# Mutational analysis of a nanobody designed against a DUF1801 protein

The target was a bacterial DUF1801 domain-containing protein, of which the sequence used may represent a single domain. The modelled site comprised helical surface and adjoining loops.

Target sequence: MELTEYLANIPKSRKSRFESIRKRIKILYLKAKESMRYKMPTYEFAEGWVALANQKSYISLYTCSFAHIAEFKDKHGTIKTGRGCINFRDRDEIPLTDLDSVIQSAMEFRH

Starting nanobody (VHH) sequence: QVQLQESGGGLVQAGGSLRLSCAVSGINFLRSFMYWYRQAPGKQRELVAIIVGDGLTDYADSAKGRFTISRDNTKNTVYLQMDNLKPEDTAVYYCNAIKLSSSYWGQGTQVTVSS

Folding the sequences together gives this model.
Amino acid sequence: MELTEYLANIPKSRKSRFESIRKRIKILYLKAKESMRYKMPTYEFAEGWVALANQKSYISLYTCSFAHIAEFKDKHGTIKTGRGCINFRDRDEIPLTDLDSVIQSAMEFRH
Amino acid sequence: QVQLQESGGGLVQAGGSLRLSCAVSGINFLRSFMYWYRQAPGKQRELVAIIVGDGLTDYADSAKGRFTISRDNTKNTVYLQMDNLKPEDTAVYYCNAIKLSSSYWGQGTQVTVSS
């Protein structure tokens, strides 16, 4: 699936939330390569990356390691996380400025 | 260590202008994300403006067209030029820097806009 088609398929009720995170990644890392490398919008800068997915029940921000999201999880304990991802349910408020450090860590720290 | 020091606040009449400064030390200024926030009494702190490494900027809707964030890399200083000020701009303004999951804040500078 191409990027344009992927973005067009995002549910209307979730599109603004998805685009707010996508815009944040792009303004912080304008020169990051945007692609569908992992079958989802993926943003690569230097040797780091983040990916942003529309899942069945939530929006996922993926990184390569829990180390990139540990401080976020500690501050936002009610927002669900996996080993290297943050999962925003539709009812979660997205603390966009607190994502900036997650994105910077994932883009600039080699694993 | 990282230190951020705001200055340039004060009392100004509506329609006037102020320039806030934030002197930054202890981090790689060129690679840091720099922010201005503000907090009015009884309200939550809100983002005003962001400037990233090579000068890309973004603004809250309340600031667009009136405020300009900029940086002087030779002085390690971030500025907020505030024009056409309104009473609702009255707040403590904070400088914020982000480096590798760490967030650093200044002490704030008071801006008061009289009608």
């Amino acid at each position: 699936m191409e990027l344009t088609e992927y973005l067009a398929n995002i549910p209307k009720s979730r599109k603004s939330r998805f685009e707010s995170i996508r815009k944040r990644i792009k303004i912080l890392y304008l020169k990051a390569k945007e692609s569908m490398r992992y079958k989802m919008p993926t943003y690569e800068f230097a040797e780091g990356w983040v990916a942003l997915a529309n899942q069945k029940s939530y929006i996922s921000l993926y990184t390569c390691s829990f180390a990139h999201i540990a401080e976020f999880k500690d501050k936002h304990g009610t927002i669900k996380t996996g080993r290297g991802c943050i999962n925003f349910r539709d009812r979660d408020e997205i603390p966009l400025t607190d994502l900036d450090s997650v994105i910077q860590s994932a883009m600039e720290f080699r694993h | 260590q990282v230190q951020l020091q705001e200055s340039g606040g004060g009392l100004v009449q509506a329609g006037g202008s102020l320039r806030l400064s934030c002197a930054v030390s202890g981090i790689n200024f060129l690679r840091s994300f720099m922010y201005w926030y503000r907090q009015a009494p009884g309200k939550q702190r809100e983002l005003v403006a962001i400037i990233v490494g090579d000068g890309l900027t973004d603004y809250a809707d309340s600031a667009k067209g009136r405020f300009t964030i900029s940086r002087d890399n030779t002085k390690n200083t971030v500025y907020l030029q505030m024009d056409n000020l309104k009473p609702e701009d009255t707040a403590v303004y904070y400088c914020n820097a982000i480096k590798l999951s760490s967030s650093y804040w200044g002490q704030g500078t008071q801006v008061t806009v009289s009608s």

All structures and binding effects described here were computed, not measured. Residues were numbered sequentially along each chain rather than by an antibody scheme. Each step was compared with the parent sequence, meaning the best design up to that point.

## CDR2 near target residues 27–31

In step 1, p.Asp54Tyr was predicted to be deleterious. Binder Asp54 had only grazed target Lys31, and the variant could not be placed reliably on the target. So marginal a contact did not explain the loss.

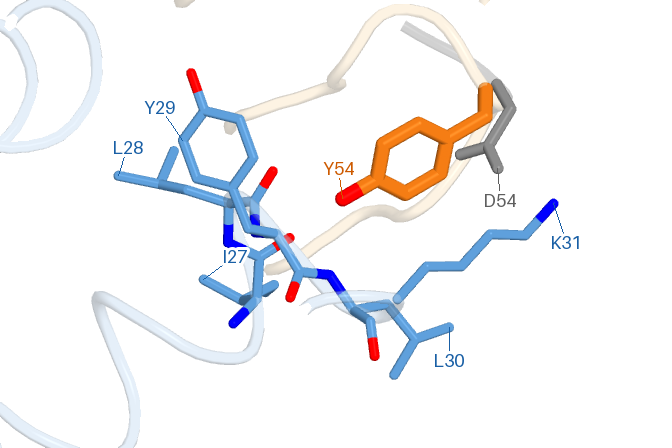
Mutation p.Asp54Tyr overlaid on the parent pose, with the old side chain gray, the new one orange and target residues Ile27 to Lys31 blue. Here and below, any dashes link polar atoms that lie close in one sampled model; only those that persist from model to model count as bonds in the text.

The calculation disfavored p.Val52Ser in step 2. Binder Val52 had rested against target Leu28, whereas the serine variant had no well-defined binding mode. A smaller, polar side chain was probably a poor partner for the leucine.

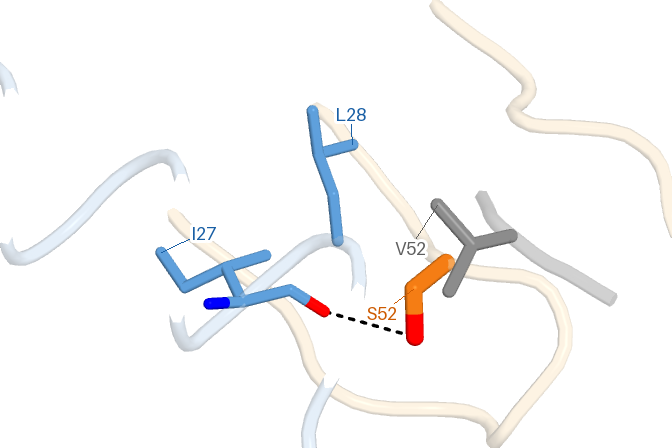
Binder mutation p.Val52Ser beside target Ile27 and Leu28.

## CDR3 and the neighboring loops

Step 3 combined p.Leu30Ile in CDR1 with p.Ile98Asp in CDR3 and was computed to be unfavorable. Binder Leu30 had made no persistent contact, while binder Ile98 had packed against target Ser101. No dependable complex emerged. Placing a carboxylate near target Asp100 may have been costly, but the mutations were not tested separately.

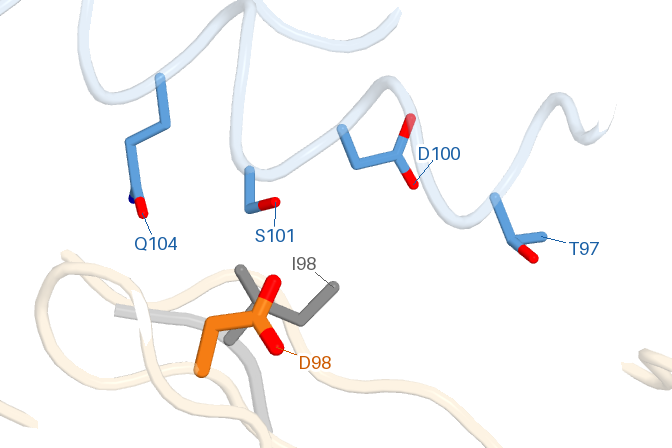
Mutation p.Ile98Asp overlaid on the parent pose, with target Thr97, Asp100, Ser101 and Gln104.

In step 4, p.Leu100Val was predicted to be deleterious. Binder Leu100 had formed a backbone hydrogen bond to target Gln104, and the variant's placement was uncertain. Valine branches next to the main chain and may have disturbed the conformation supporting that bond.

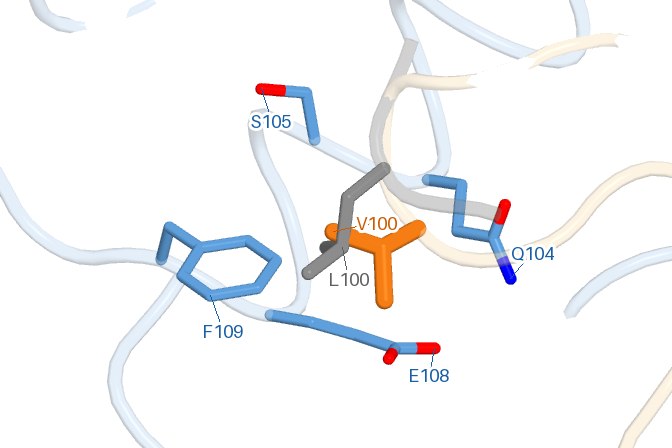
Binder mutation p.Leu100Val with target Gln104, Ser105, Glu108 and Phe109.

Step 5 paired p.Leu56Thr in CDR2 with p.Lys99Arg in CDR3 and was favored by the calculation. Binder residue 56 shifted its packing from target Leu30 to Ile27. Binder Lys99 had only brushed target Gln104, whereas Arg99 formed a salt bridge with target Glu108, a pairing well suited to its broad guanidinium group. The individual contributions were not resolved, and both mutations were carried forward.

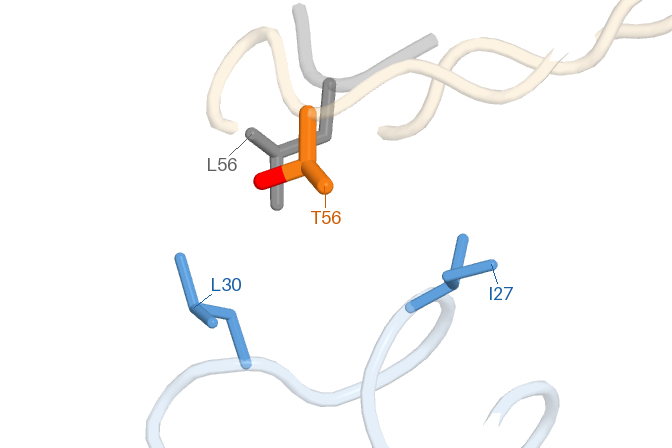
Binder mutation p.Leu56Thr with target Ile27 and Leu30.

In step 6, p.Ser101Leu was predicted to be beneficial and was retained. The binder's serine had hydrogen-bonded to the main chain of target Ser101 and made a backbone hydrogen bond to target Gln104. Leucine instead lay against target Ser101 and Ser105. The added packing apparently outweighed both those bonds and the loss of a salt bridge between binder Asp58 and target Lys23.

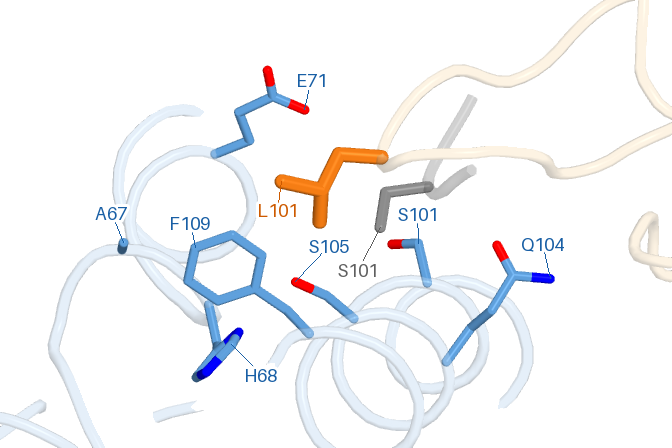
Binder mutation p.Ser101Leu among target residues including Ser101, Gln104 and Ser105.

## CDR1 position 33 and CDR2 position 58

Step 7, p.Phe33Val, was computed to be strongly unfavorable. The ring of binder Phe33 had contacted target Leu28, Tyr29, Asp100 and Gln104, spanning segments far apart in sequence. The variant gave no reliable pose, plausibly because valine could not cover the same surface.

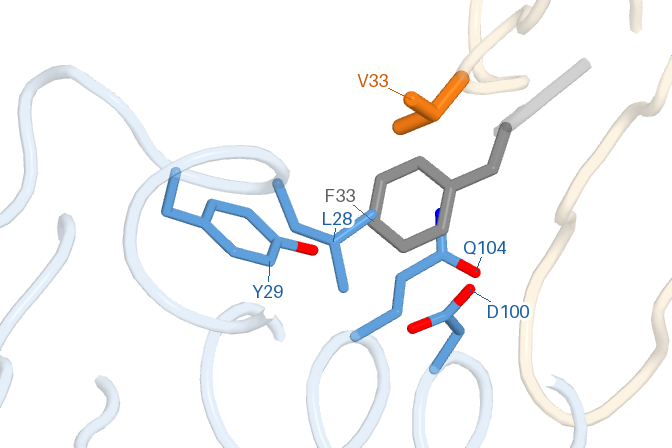
Binder mutation p.Phe33Val with target Leu28, Tyr29, Asp100 and Gln104.

The calculation strongly disfavored p.Asp58Pro in step 8. Binder Asp58 had lain against target Ile27, and the proline variant could not be positioned with confidence. Proline removed both the negative charge and the backbone amide hydrogen, either of which may have mattered.

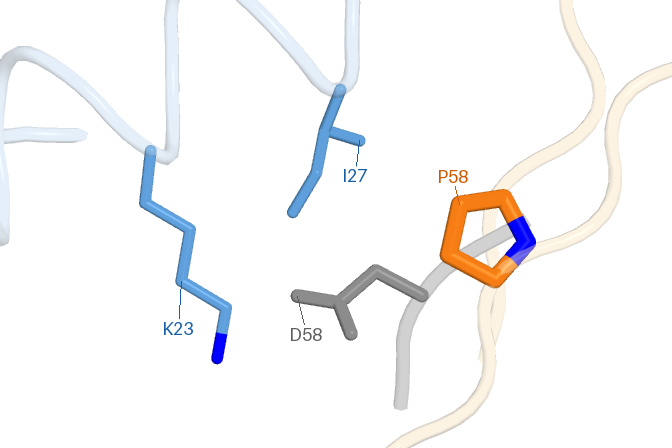
Binder mutation p.Asp58Pro beside target Lys23 and Ile27.

Step 9 joined p.Asp58Asn with the CDR3 mutation p.Leu101Ile and was predicted to be highly deleterious. In the parent sequence, Asp58 had packed against target Ile27, and Leu101 against target Ser101 and Ser105. No convincing complex was obtained, although both mutations roughly preserved size. The lost charge, the altered branching or both could have been responsible.

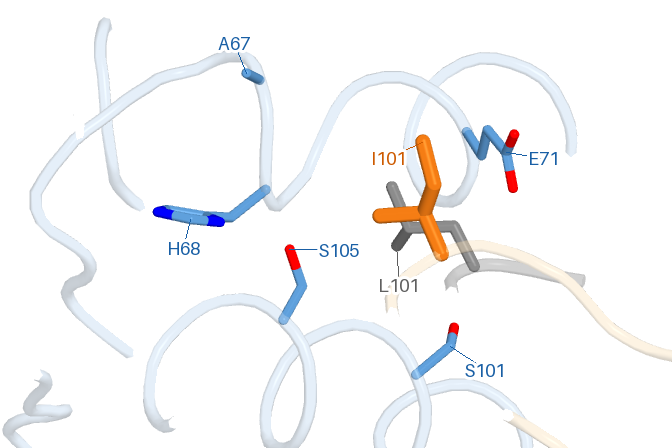
Binder mutation p.Leu101Ile with target Ala67, His68, Glu71, Ser101 and Ser105.

## CDR3 opposite target Glu108

In step 10, p.Arg99His was computed to be strongly unfavorable. Histidine, shorter and mostly uncharged, lost the salt bridge to target Glu108 and found no lasting contact. Binder Arg31 and Ile98 also lost their backbone hydrogen bonds to target Gln104, and Ile98 its packing against target Ser101. New contacts from binder Ile50, Asp58 and Leu101 to target Arg24, Lys23 and Gln104, respectively, evidently did not compensate.

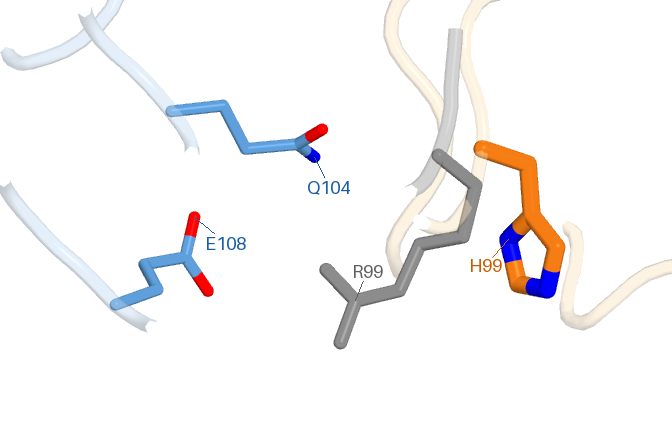
Binder mutation p.Arg99His with target Gln104 and Glu108.

The charge reversal p.Arg99Glu, in step 11, was predicted to be highly deleterious. Glutamate only skimmed target Gln104, and neither it nor binder Arg31 paired with target Glu108. Binder Ile98 lost its backbone hydrogen bond, Thr56 moved from target Ile27 to Leu30, and Asp58 regained target Lys23. Together with step 10, this suggested that position 99 needed a long, positively charged side chain.

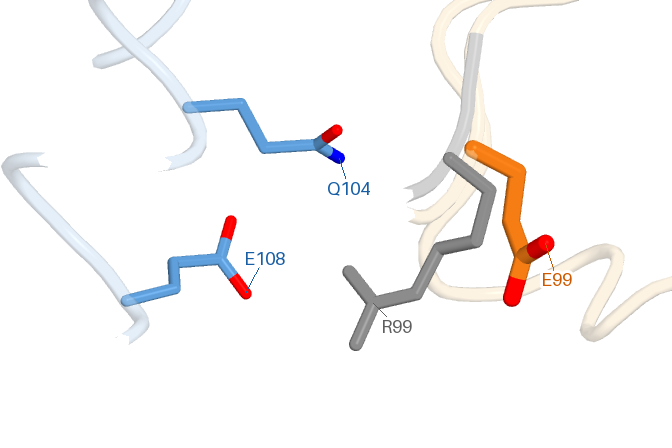
Binder mutation p.Arg99Glu with target Gln104 and Glu108.

## CDR1 and CDR2 along target residues 24–30

In step 12, p.Asp54Thr was disfavored by the calculation. Binder Asp54 had made glancing contact with target Leu30, and threonine made no consistent contact. The contacts again explained little, although both replacements tried here removed a negative charge that may have been useful near target Lys31.

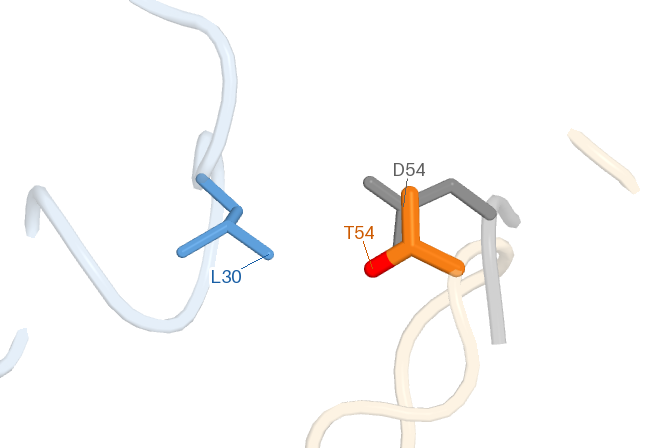
Binder mutation p.Asp54Thr beside target Leu30.

Step 13, p.Phe33Lys, was computed to be strongly unfavorable. Aromatic packing against target Leu28, Tyr29, Asp100 and Gln104 gave way to an unresolved binding mode. Despite the nearby aspartate, a flexible cation appeared unable to replace the flat ring.

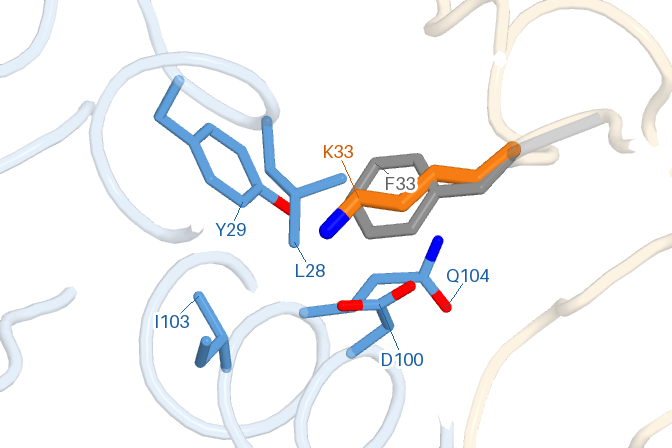
Mutation p.Phe33Lys overlaid on the parent pose, with target Leu28, Tyr29, Asp100, Ile103 and Gln104.

In step 14, p.Ile50Val was predicted to be beneficial and entered the parent sequence. Both side chains made only marginal contact with target Arg24, but in the variant binder Asp58 formed a salt bridge with that arginine. The effect may therefore have been indirect, with the smaller residue leaving room for the charged pair to meet.

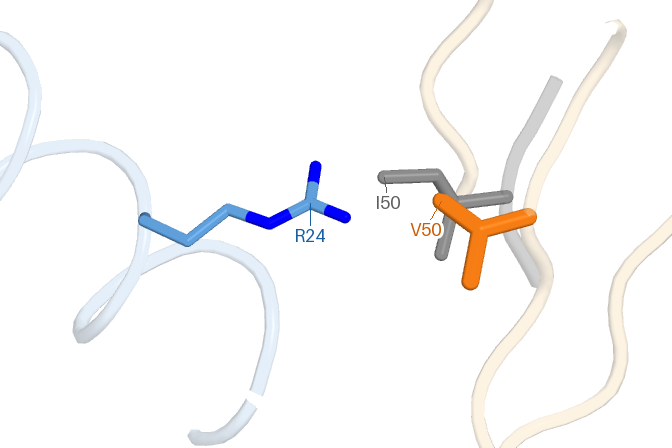
Binder mutation p.Ile50Val beside target Arg24.

## The target helix around Ser101 and Gln104

The calculation strongly disfavored p.Leu101Phe in step 15. Phenylalanine kept the packing against target Ser101 and Ser105 and also reached target His68 and Glu71, but binder Ile98 lost its backbone hydrogen bond to target Gln104. The bulkier ring may have gained its contacts by displacing CDR3.

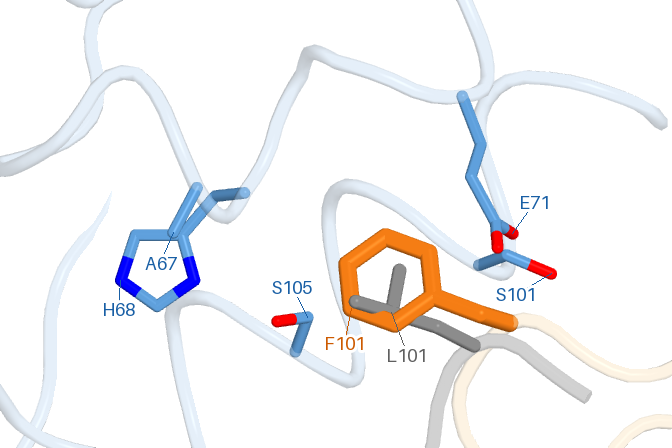
Binder mutation p.Leu101Phe with target Ala67, His68, Glu71, Ser101 and Ser105.

Step 16 repeated p.Phe33Val, now alongside binder Val50, and was predicted to be highly deleterious. Without the ring against target Leu28, Tyr29, Asp100 and Gln104, the nanobody again lacked a credible placement. The change in CDR2 had apparently not eased its dependence on Phe33.

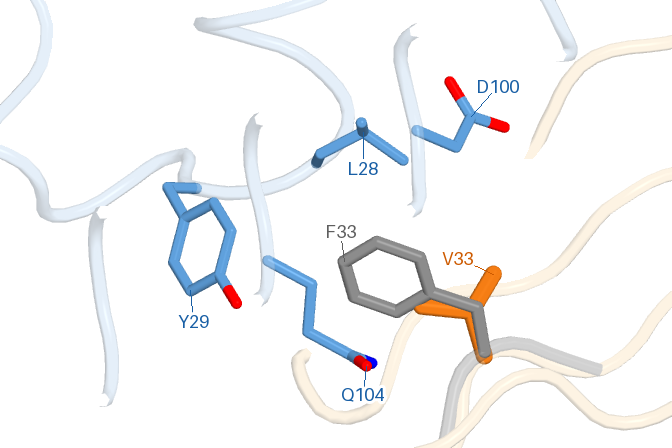
Mutation p.Phe33Val overlaid on the parent pose, with target Leu28, Tyr29, Asp100 and Gln104.

In step 17, p.Ile98Leu was computed to be favorable and was kept. Leucine preserved the packing against target Ser101 and the backbone hydrogen bond to target Gln104, while adding contact with target Asp100. Moving the branch point outward probably improved the fit to the helix without adding volume.

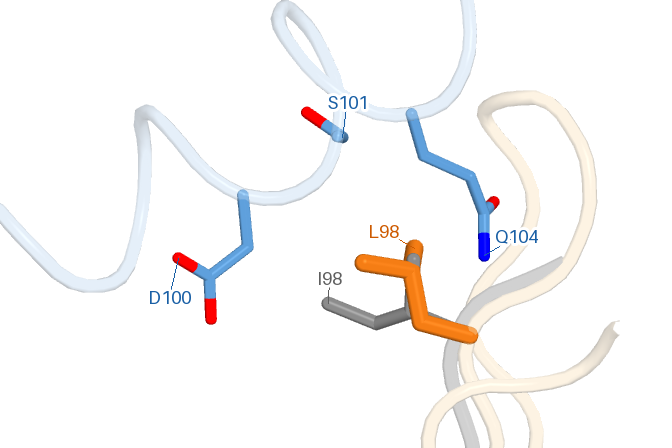
Binder mutation p.Ile98Leu with target Asp100, Ser101 and Gln104.

## The interface as a whole

The best design carried p.Ile50Val, p.Leu56Thr, p.Ile98Leu, p.Lys99Arg and p.Ser101Leu. The calculation strongly favored it over the starting nanobody, and its interface was predicted with confidence.

Final sequence: QVQLQESGGGLVQAGGSLRLSCAVSGINFLRSFMYWYRQAPGKQRELVAVIVGDGTTDYADSAKGRFTISRDNTKNTVYLQMDNLKPEDTAVYYCNALRLLSSYWGQGTQVTVSS

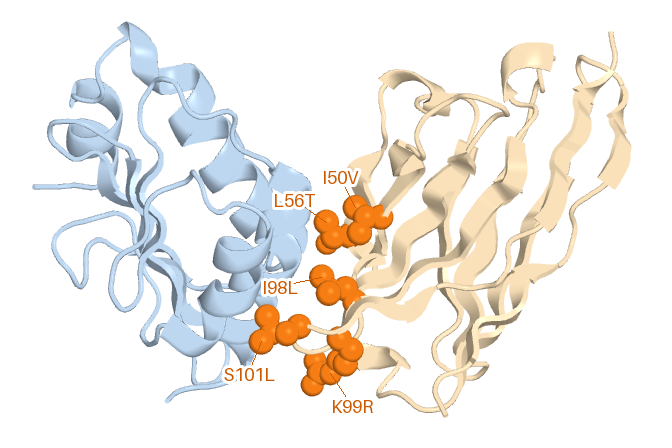
The final complex, with the target pale blue, the binder pale orange and side chains that differ from the start as orange spheres.

The predictions favored a binder with an aromatic ring at position 33, bridging target Leu28 and Tyr29 and the helix bearing Asp100 and Gln104. Along that helix, they favored leucines at binder positions 98 and 101 and an arginine at 99, which joined binder Arg31 in pairing with target Glu108. Binder Tyr35 hydrogen-bonded to target Asp100, while binder Arg31, Leu98 and Leu100 made backbone hydrogen bonds to target Gln104, with Leu100 also packing against target Phe109. Arg31 and Tyr35 were never mutated, so their importance rested on modelled contacts alone.

In CDR2, the preferred arrangement had a compact valine at 50, nonpolar Val52 against target Leu28, Thr56 against target Ile27 and acidic Asp58 paired with target Arg24. The predictions argued against removing the binder's ring at 33, its positive charge at 99 or its aspartates at 54 and 58. They also disfavored serine at 52, valine at 100 and phenylalanine at 101, even though the last touched more of the target.